# Side-chain choices in a minibinder against bacterial single-stranded DNA-binding protein

The surface covered by this 67-residue minibinder consisted mainly of a β-strand and a neighbouring helix bearing hydrophobic side chains. Both belonged to the target, a bacterial single-stranded DNA-binding protein.

Target sequence: MPGLNRVQLIGYLGKDPETRYTPSGKKVCTFRMGVTRRWRDQDNTPHEATDWINIEAWGRLGEICQQYLSKGRLVYVEGRLQIDRVGEEDDTRYYAKVVASQMQMLDRKPEEPEPEEEAPVEAAA

Starting binder sequence: GLTAIIKDADGRLLAAEAAPDDDDEGAFRRARRAIDRALETNDAVNVEFFDDDGVVRLRLLRRRRHQ

In silico complex, binder last:
């Protein structure tokens, strides 16, 4: 019986997507989504935390994400959770990411770029 | 798997959906749901289906039913 692995997220991009290439030459788009939780503790004190989730998008979906997403955009992402094990026997680390299968634009396209008001595009990398 | 790219009539991206674990039927089914959702707030959408090599396999125009 195959397992169920589905993650659904709504949140904002923390920075512009980045593109990298695998050793086989496949292009992959990566970005981080901030998903904020708010709650009150037993003393009725408000708390807020943002979970930063690494998103990986491959193929045409990755090309679209790179082309259309930018810092501050509000998006819906659905995909699967993948846990990568990196390192050797004595220094093994686990990194979680969501491999996207769907992305949906949830905000309106700004009339003029809001990034122009907050930060100009930097030169190179 | 196929990837559906869904845009409004002005070319604005609305959604993109890949079906990496599904074959053709599953990919079309998933795209249908995304298309229907996009049409809830858009009069018409253009859809392109890409294969894993980036080749467009199908293009569709869908319109919202008025009424």
């Amino acid at each position: 019986m195959p397992g169920l692995n589905r993650v659904q997220l709504i949140g904002y991009l923390g920075k512009d997507p980045e593109t990298r290439y695998t050793p086989s030459g496949k292009k992959v788009c990566t970005f981080r989504m901030g998903v904020t939780r708010r709650w009150r503790d037993q003393d009725n004190t408000p708390h807020e935390a943002t979970d930063w989730i690494n998103i990986e998008a491959w193929g045409r979906l990755g090309e679209i994400c790179q082309q259309y997403l930018s810092k501050g955009r509000l998006v819906y992402v659905e995909g699967r959770l993948q846990i990568d094990r990196v390192g050797e026997e004595d220094d093994t680390r686990y990194y979680a990411k969501v491999v996207a299968s769907q992305m949906q634009m949830l905000d309106r396209k700004p009339e003029e770029p809001e990034p122009e008001e907050e930060a100009p595009v930097e030169a190179a990398a | 798997g196929l990837t559906a790219i869904i845009k409004d009539a002005d070319g604005r991206l609305l959604a993109a959906e890949a079906a990496p674990d599904d074959d053709d039927e599953g990919a079309f089914r998933r795209a249908r749901r995304a298309i229907d959702r996009a049409l809830e707030t858009n009069d018409a959408v253009n859809v392109e289906f890409f294969d894993d090599d980036g080749v467009v396999r199908l293009r569709l125009l869908r319109r919202r039913r008025h009424q």

The binder's second strand paired with the target's strand, with Leu14, Ala16 and Ala18 making backbone hydrogen bonds to target Met105, Met103 and Ser101, respectively. Beside them, binder Thr3, Ile5, Lys7, Leu13 and Phe50 met the target's helical residues Arg60, Leu61, Ile64 and Tyr68.

All structures and outcomes here were computed rather than measured, and real binding may differ. Each round made one mutation in the incumbent, the best design up to that point.

## Round 1: A16Y

Against the incumbent, A16Y was predicted to bind far more weakly. Ala16 sat in the middle of the paired strand, hydrogen-bonded to the backbone of target Met103. With tyrosine, the binder could not be placed reliably, perhaps because the ring had no room.

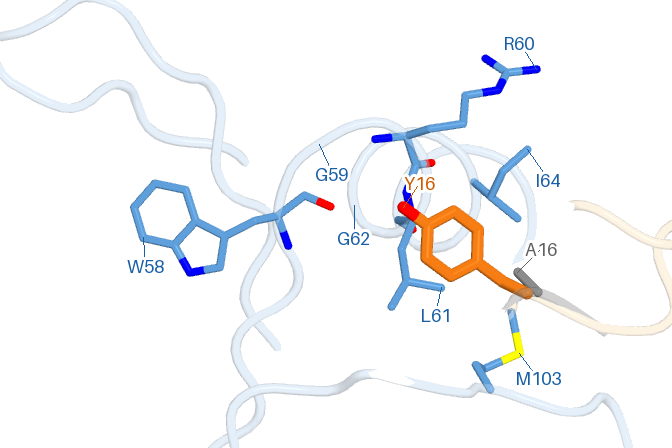
A16Y laid onto the earlier pose, with the old side chain gray, the new one orange and target residues, including Leu61, Ile64 and Met103, blue. Dashes in these pictures mark polar contacts in a single prediction; a bond that most other predictions lack is treated as absent in the text.

## Round 2: E17V

E17V was a gain for predicted binding and became the incumbent. Valine lay against target Gln102, as glutamate had, and the pose shifted. Its β-branched side chain favors strand geometry, which may have steadied the pairing.

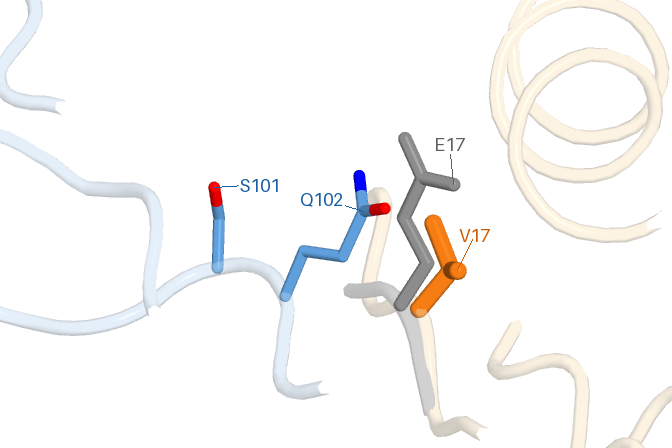
E17V beside target Ser101 and Gln102.

## Round 3: A16I

Incorporating A16I was expected to reduce affinity. In the incumbent, Ala16 now touched target Ile64. Isoleucine kept that contact and the backbone bond, and added packing against target Leu61 and Met103. The extra bulk probably crowded an already snug site.

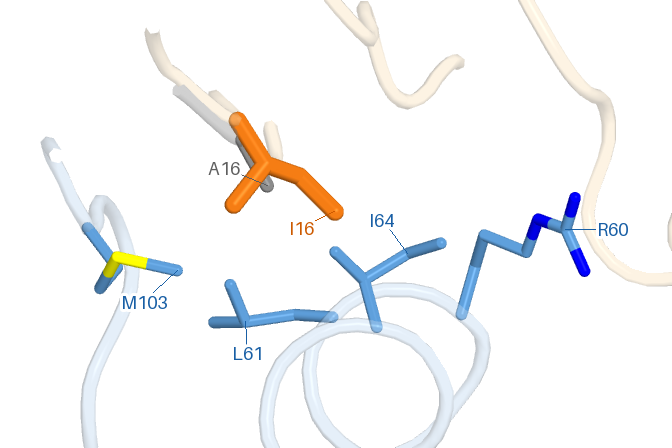
A16I among target Arg60, Leu61, Ile64 and Met103.

## Round 4: L13F

Checked computationally, L13F looked like a downgrade. From a binder loop, Leu13 nestled against target Ile64, Tyr68 and Met105. Phenylalanine reached Met103 as well, and binder Arg37 met target Tyr76, but binder Lys7 lost its hydrogen bond to Tyr68. Accommodating the ring may have cost more than the added contacts returned.

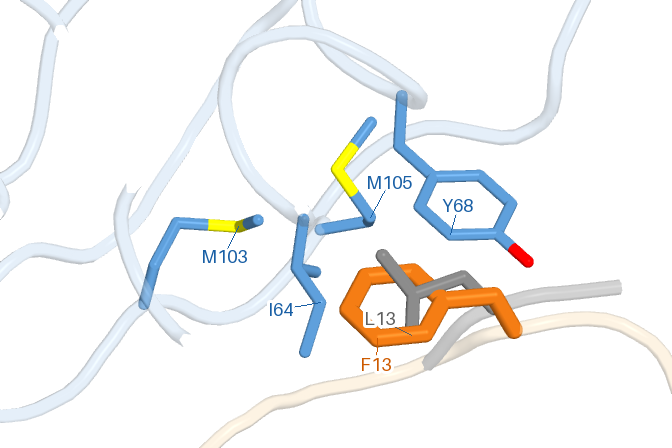
L13F with target Ile64, Tyr68, Met103 and Met105.

## Round 5: K7D

The modelled consequence of K7D for complex formation was a loss. Lys7, on the binder's first strand, had hydrogen-bonded to target Tyr68. Aspartate made no lasting contact, plausibly because it was too short to reach.

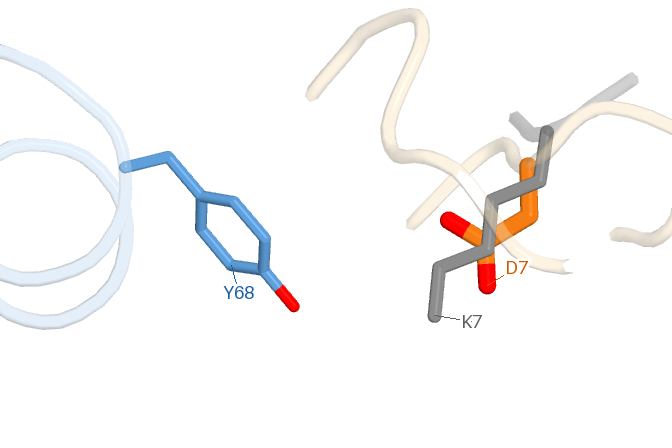
K7D near target Tyr68.

## Round 6: L14D

Predicted binding after L14D remained comparable, and the incumbent stayed. Both residues made the same backbone hydrogen bond with target Met105. This position seemed to work through its main chain, which would explain its tolerance of a very different side chain.

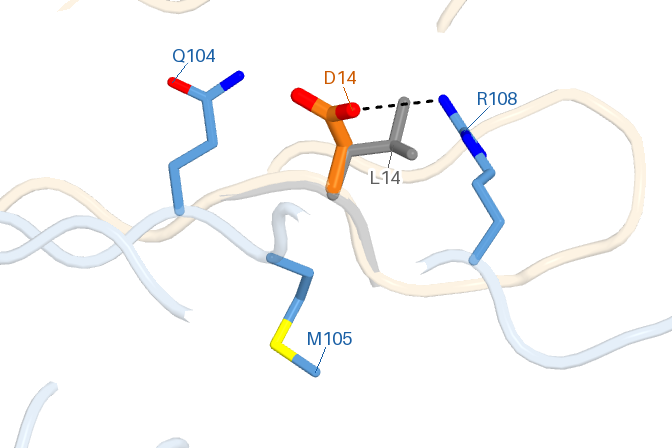
L14D alongside target Gln104, Met105 and Arg108.

## Round 7: A16S

Compared with the incumbent, A16S gave weaker computed binding. Serine preserved the contact with target Ile64 and the backbone bond to Met103, so the contacts did not explain the drop. One possibility was the cost of burying a hydroxyl in hydrophobic surroundings.

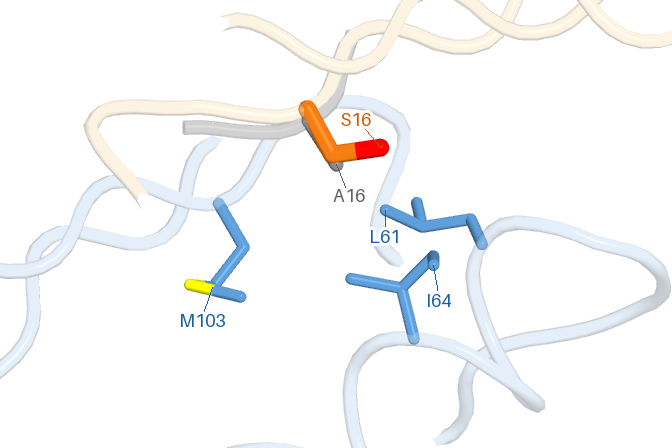
A16S facing target Leu61, Ile64 and Met103.

## Round 8: A34K

A34K was a non-event for predicted binding and was not kept. Ala34, on the binder's first helix, only grazed target Gln102, whereas lysine hydrogen-bonded to target Gln104. Meanwhile, binder Ala16 lost contact with target Ile64, and binder Arg12 lay near the similarly charged target Arg108. These effects may have cancelled.

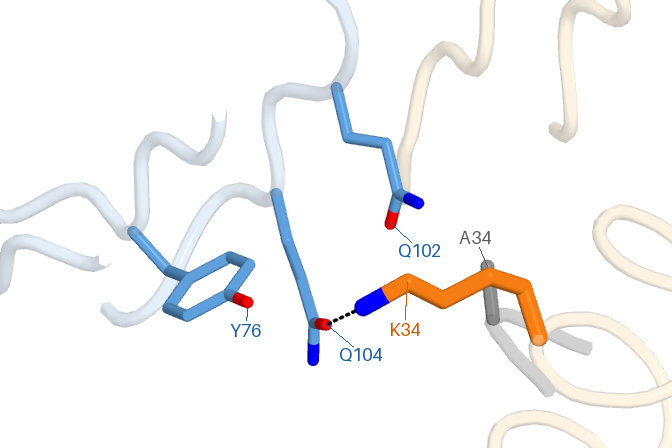
A34K with target Tyr76, Gln102 and Gln104.

## Round 9: A18N

Introducing A18N was predicted to lower affinity. Ala18 rested against target Leu61 and bonded to the backbone of Ser101. Asparagine retained both interactions and also pressed against Ser101. Its larger, polar side chain may have been a poor neighbour for the leucine.

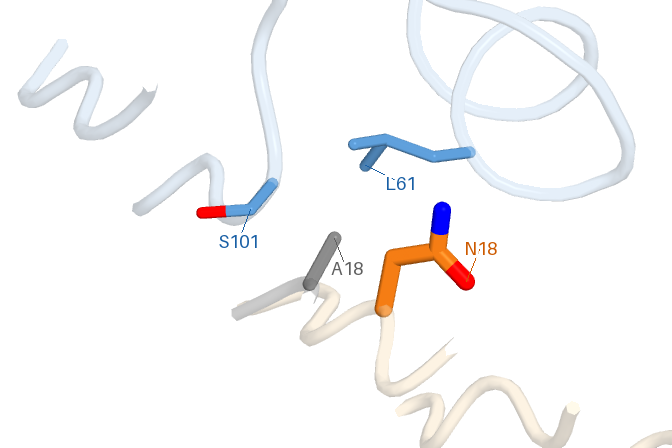
A18N next to target Leu61 and Ser101.

## Round 10: A34G

In the calculations, A34G looked like a wash, and alanine stayed. Glycine gave up the glancing contact with target Gln102, suggesting that the alanine methyl had contributed little.

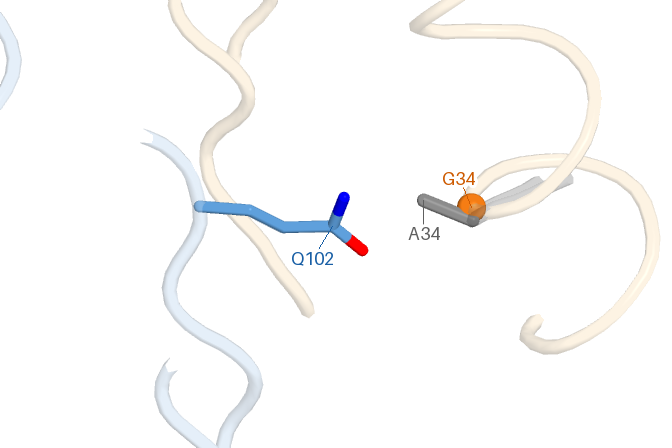
A34G near target Gln102.

## Round 11: K7L

For complex formation, K7L meant a predicted loss. The hydrogen bond to target Tyr68 disappeared, leucine found no stable partner, and the binder shifted. Together with K7D, this suggested that the position needed both reach and a polar tip.

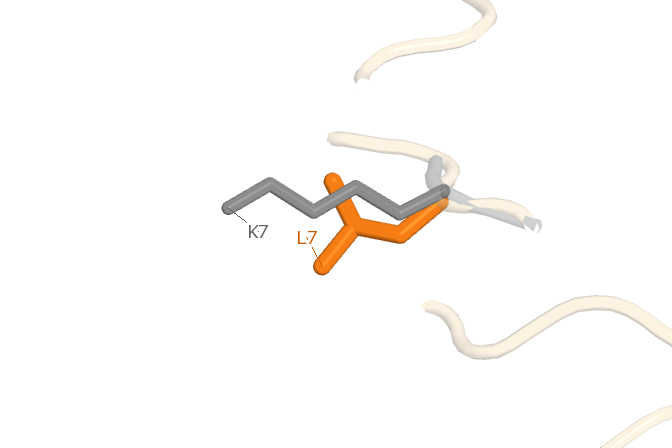
K7L with the old binder laid onto the new pose and no target residue close enough to draw.

## Round 12: A34V

Modelled binding improved after A34V, which joined E17V in the incumbent. Valine packed against target Gln104 in place of alanine's faint touch on Gln102, and the pose shifted. A compact, branched side chain apparently filled this space more usefully than glycine, alanine or flexible lysine.

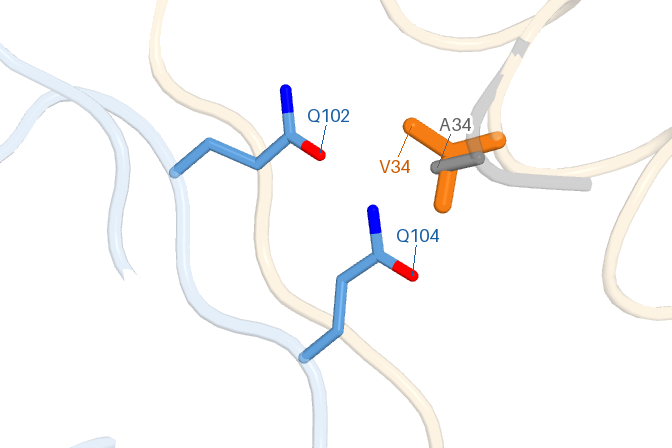
A34V beside target Gln102 and Gln104.

## Round 13: F50D

Relative to the incumbent, F50D was far weaker in predicted binding. Phe50, on the binder's third strand, had lain against target Arg60. Although aspartate might seem a natural partner for arginine, it held no contact, and the binder adopted a different pose. The ring's broad surface probably mattered more than charge, and may also have supported the binder's fold.

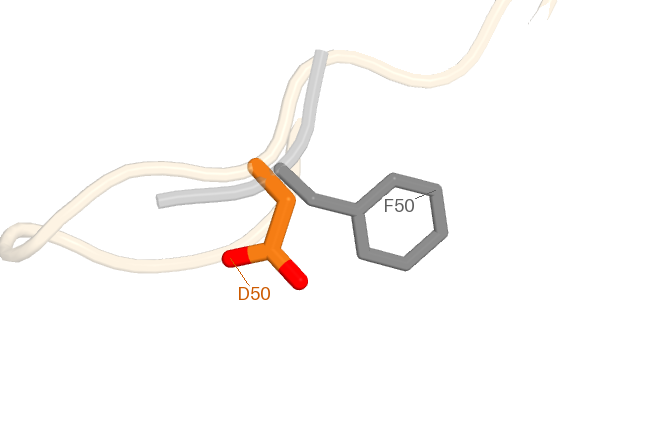
F50D with the old binder overlaid on the new pose and no target residue within drawing range.

## Round 14: I5L

I5L amounted to a loss for computed binding. Leucine still touched target Ile64 from the first strand, but binder Leu13 and Ala16 both lost their contacts with that residue. Moving a branch point seemed enough to unsettle the surrounding hydrophobic cluster.

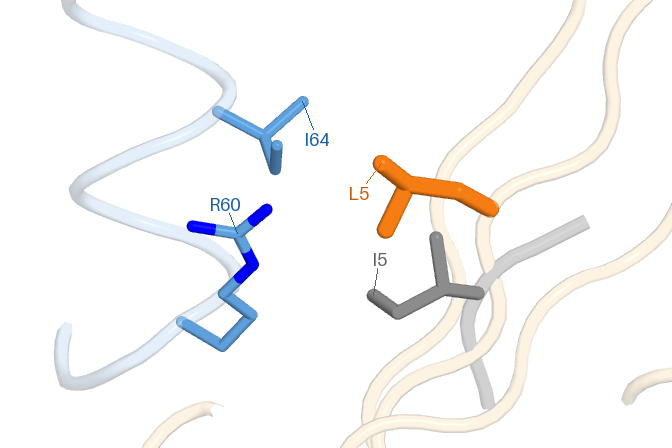
I5L with target Arg60 and Ile64.

## Round 15: A16F

Incorporating A16F was expected to cut affinity sharply. Where alanine had fitted against target Ile64 and paired with Met103, phenylalanine yielded no trustworthy arrangement of the complex. This echoed A16Y and pointed to ring size, rather than the tyrosine hydroxyl, as the likely problem.

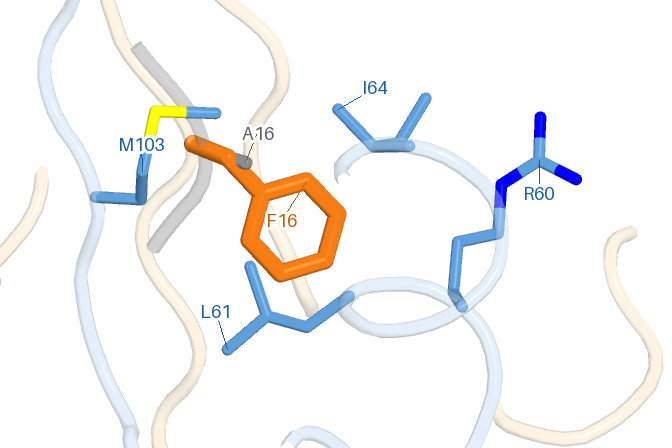
A16F among target Arg60, Leu61, Ile64 and Met103.

## Round 16: P20E

Checked computationally, P20E looked like an upgrade and was carried forward. Pro20, in the loop after the paired strand, had made no persistent contact. Glutamate formed a salt bridge with target Arg6 and both hydrogen-bonded to and packed against target Ser101. The gain plausibly came from extending the interface onto this polar patch.

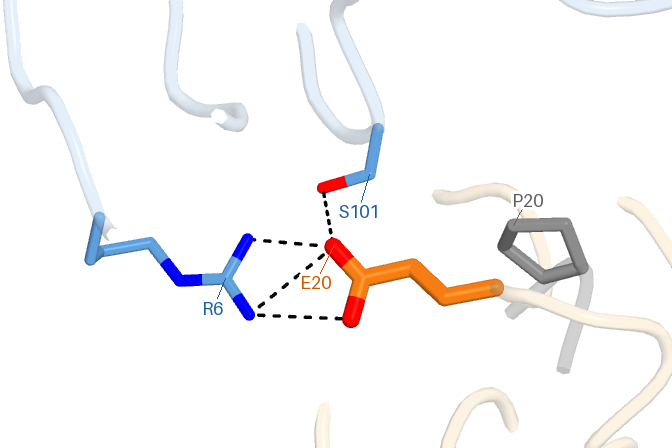
P20E with target Arg6 and Ser101.

## Round 17: L13K

Predicted binding deteriorated severely after L13K. Leucine had covered target Ile64, Tyr68 and Met105, while the lysine variant had no dependable placement. A charge was probably too costly to bury in that hydrophobic patch.

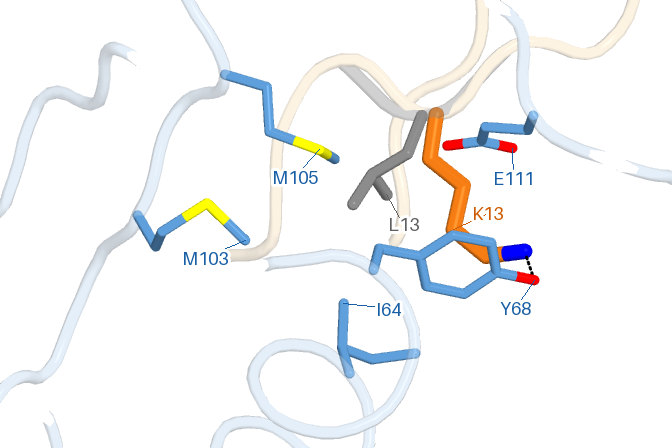
L13K near target Ile64, Tyr68, Met103 and Met105.

## What the target favored

The best design combined E17V, A34V and P20E. Its interface was modelled with confidence, and it was predicted to bind far better than the starting design.

Final binder sequence: GLTAIIKDADGRLLAAVAAEDDDDEGAFRRARRVIDRALETNDAVNVEFFDDDGVVRLRLLRRRRHQ

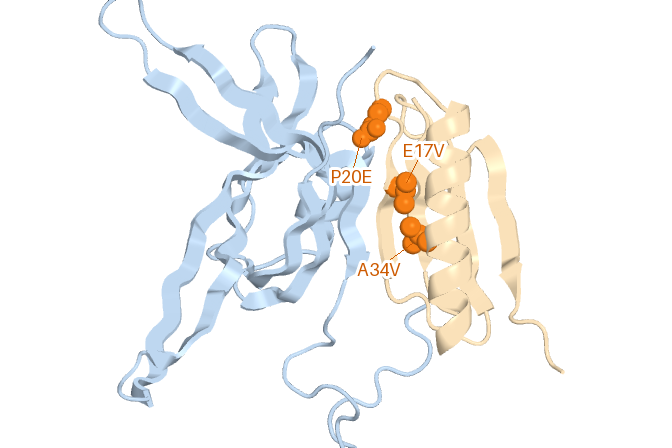
The whole final complex, with the target pale blue, the binder pale orange and the side chains of Val17, Glu20 and Val34 as orange spheres.

The predictions favored a binder strand paired to target Ser101, Met103 and Met105, with alanine at binder positions 16 and 18. Position 16 fared worse with serine or isoleucine and far worse with aromatic rings, and position 18 fared worse with asparagine. Position 14, by contrast, accepted aspartate.

Against the target's helical surface, the preferred binder residues were aliphatic Ile5 and Leu13 around Ile64, long, polar Lys7 for Tyr68, and aromatic Phe50 against Arg60. Even hydrophobic replacements at 5 and 13 lowered predicted binding, and the charges tried at 13 and 50 were especially damaging.

Along the target's strand, the predictions favored valine at binder positions 17 and 34, against Gln102 and Gln104, and glutamate at 20, within reach of Arg6 and Ser101. The main things to avoid were bulk at the centre of the paired strand and charge in place of hydrophobic packing.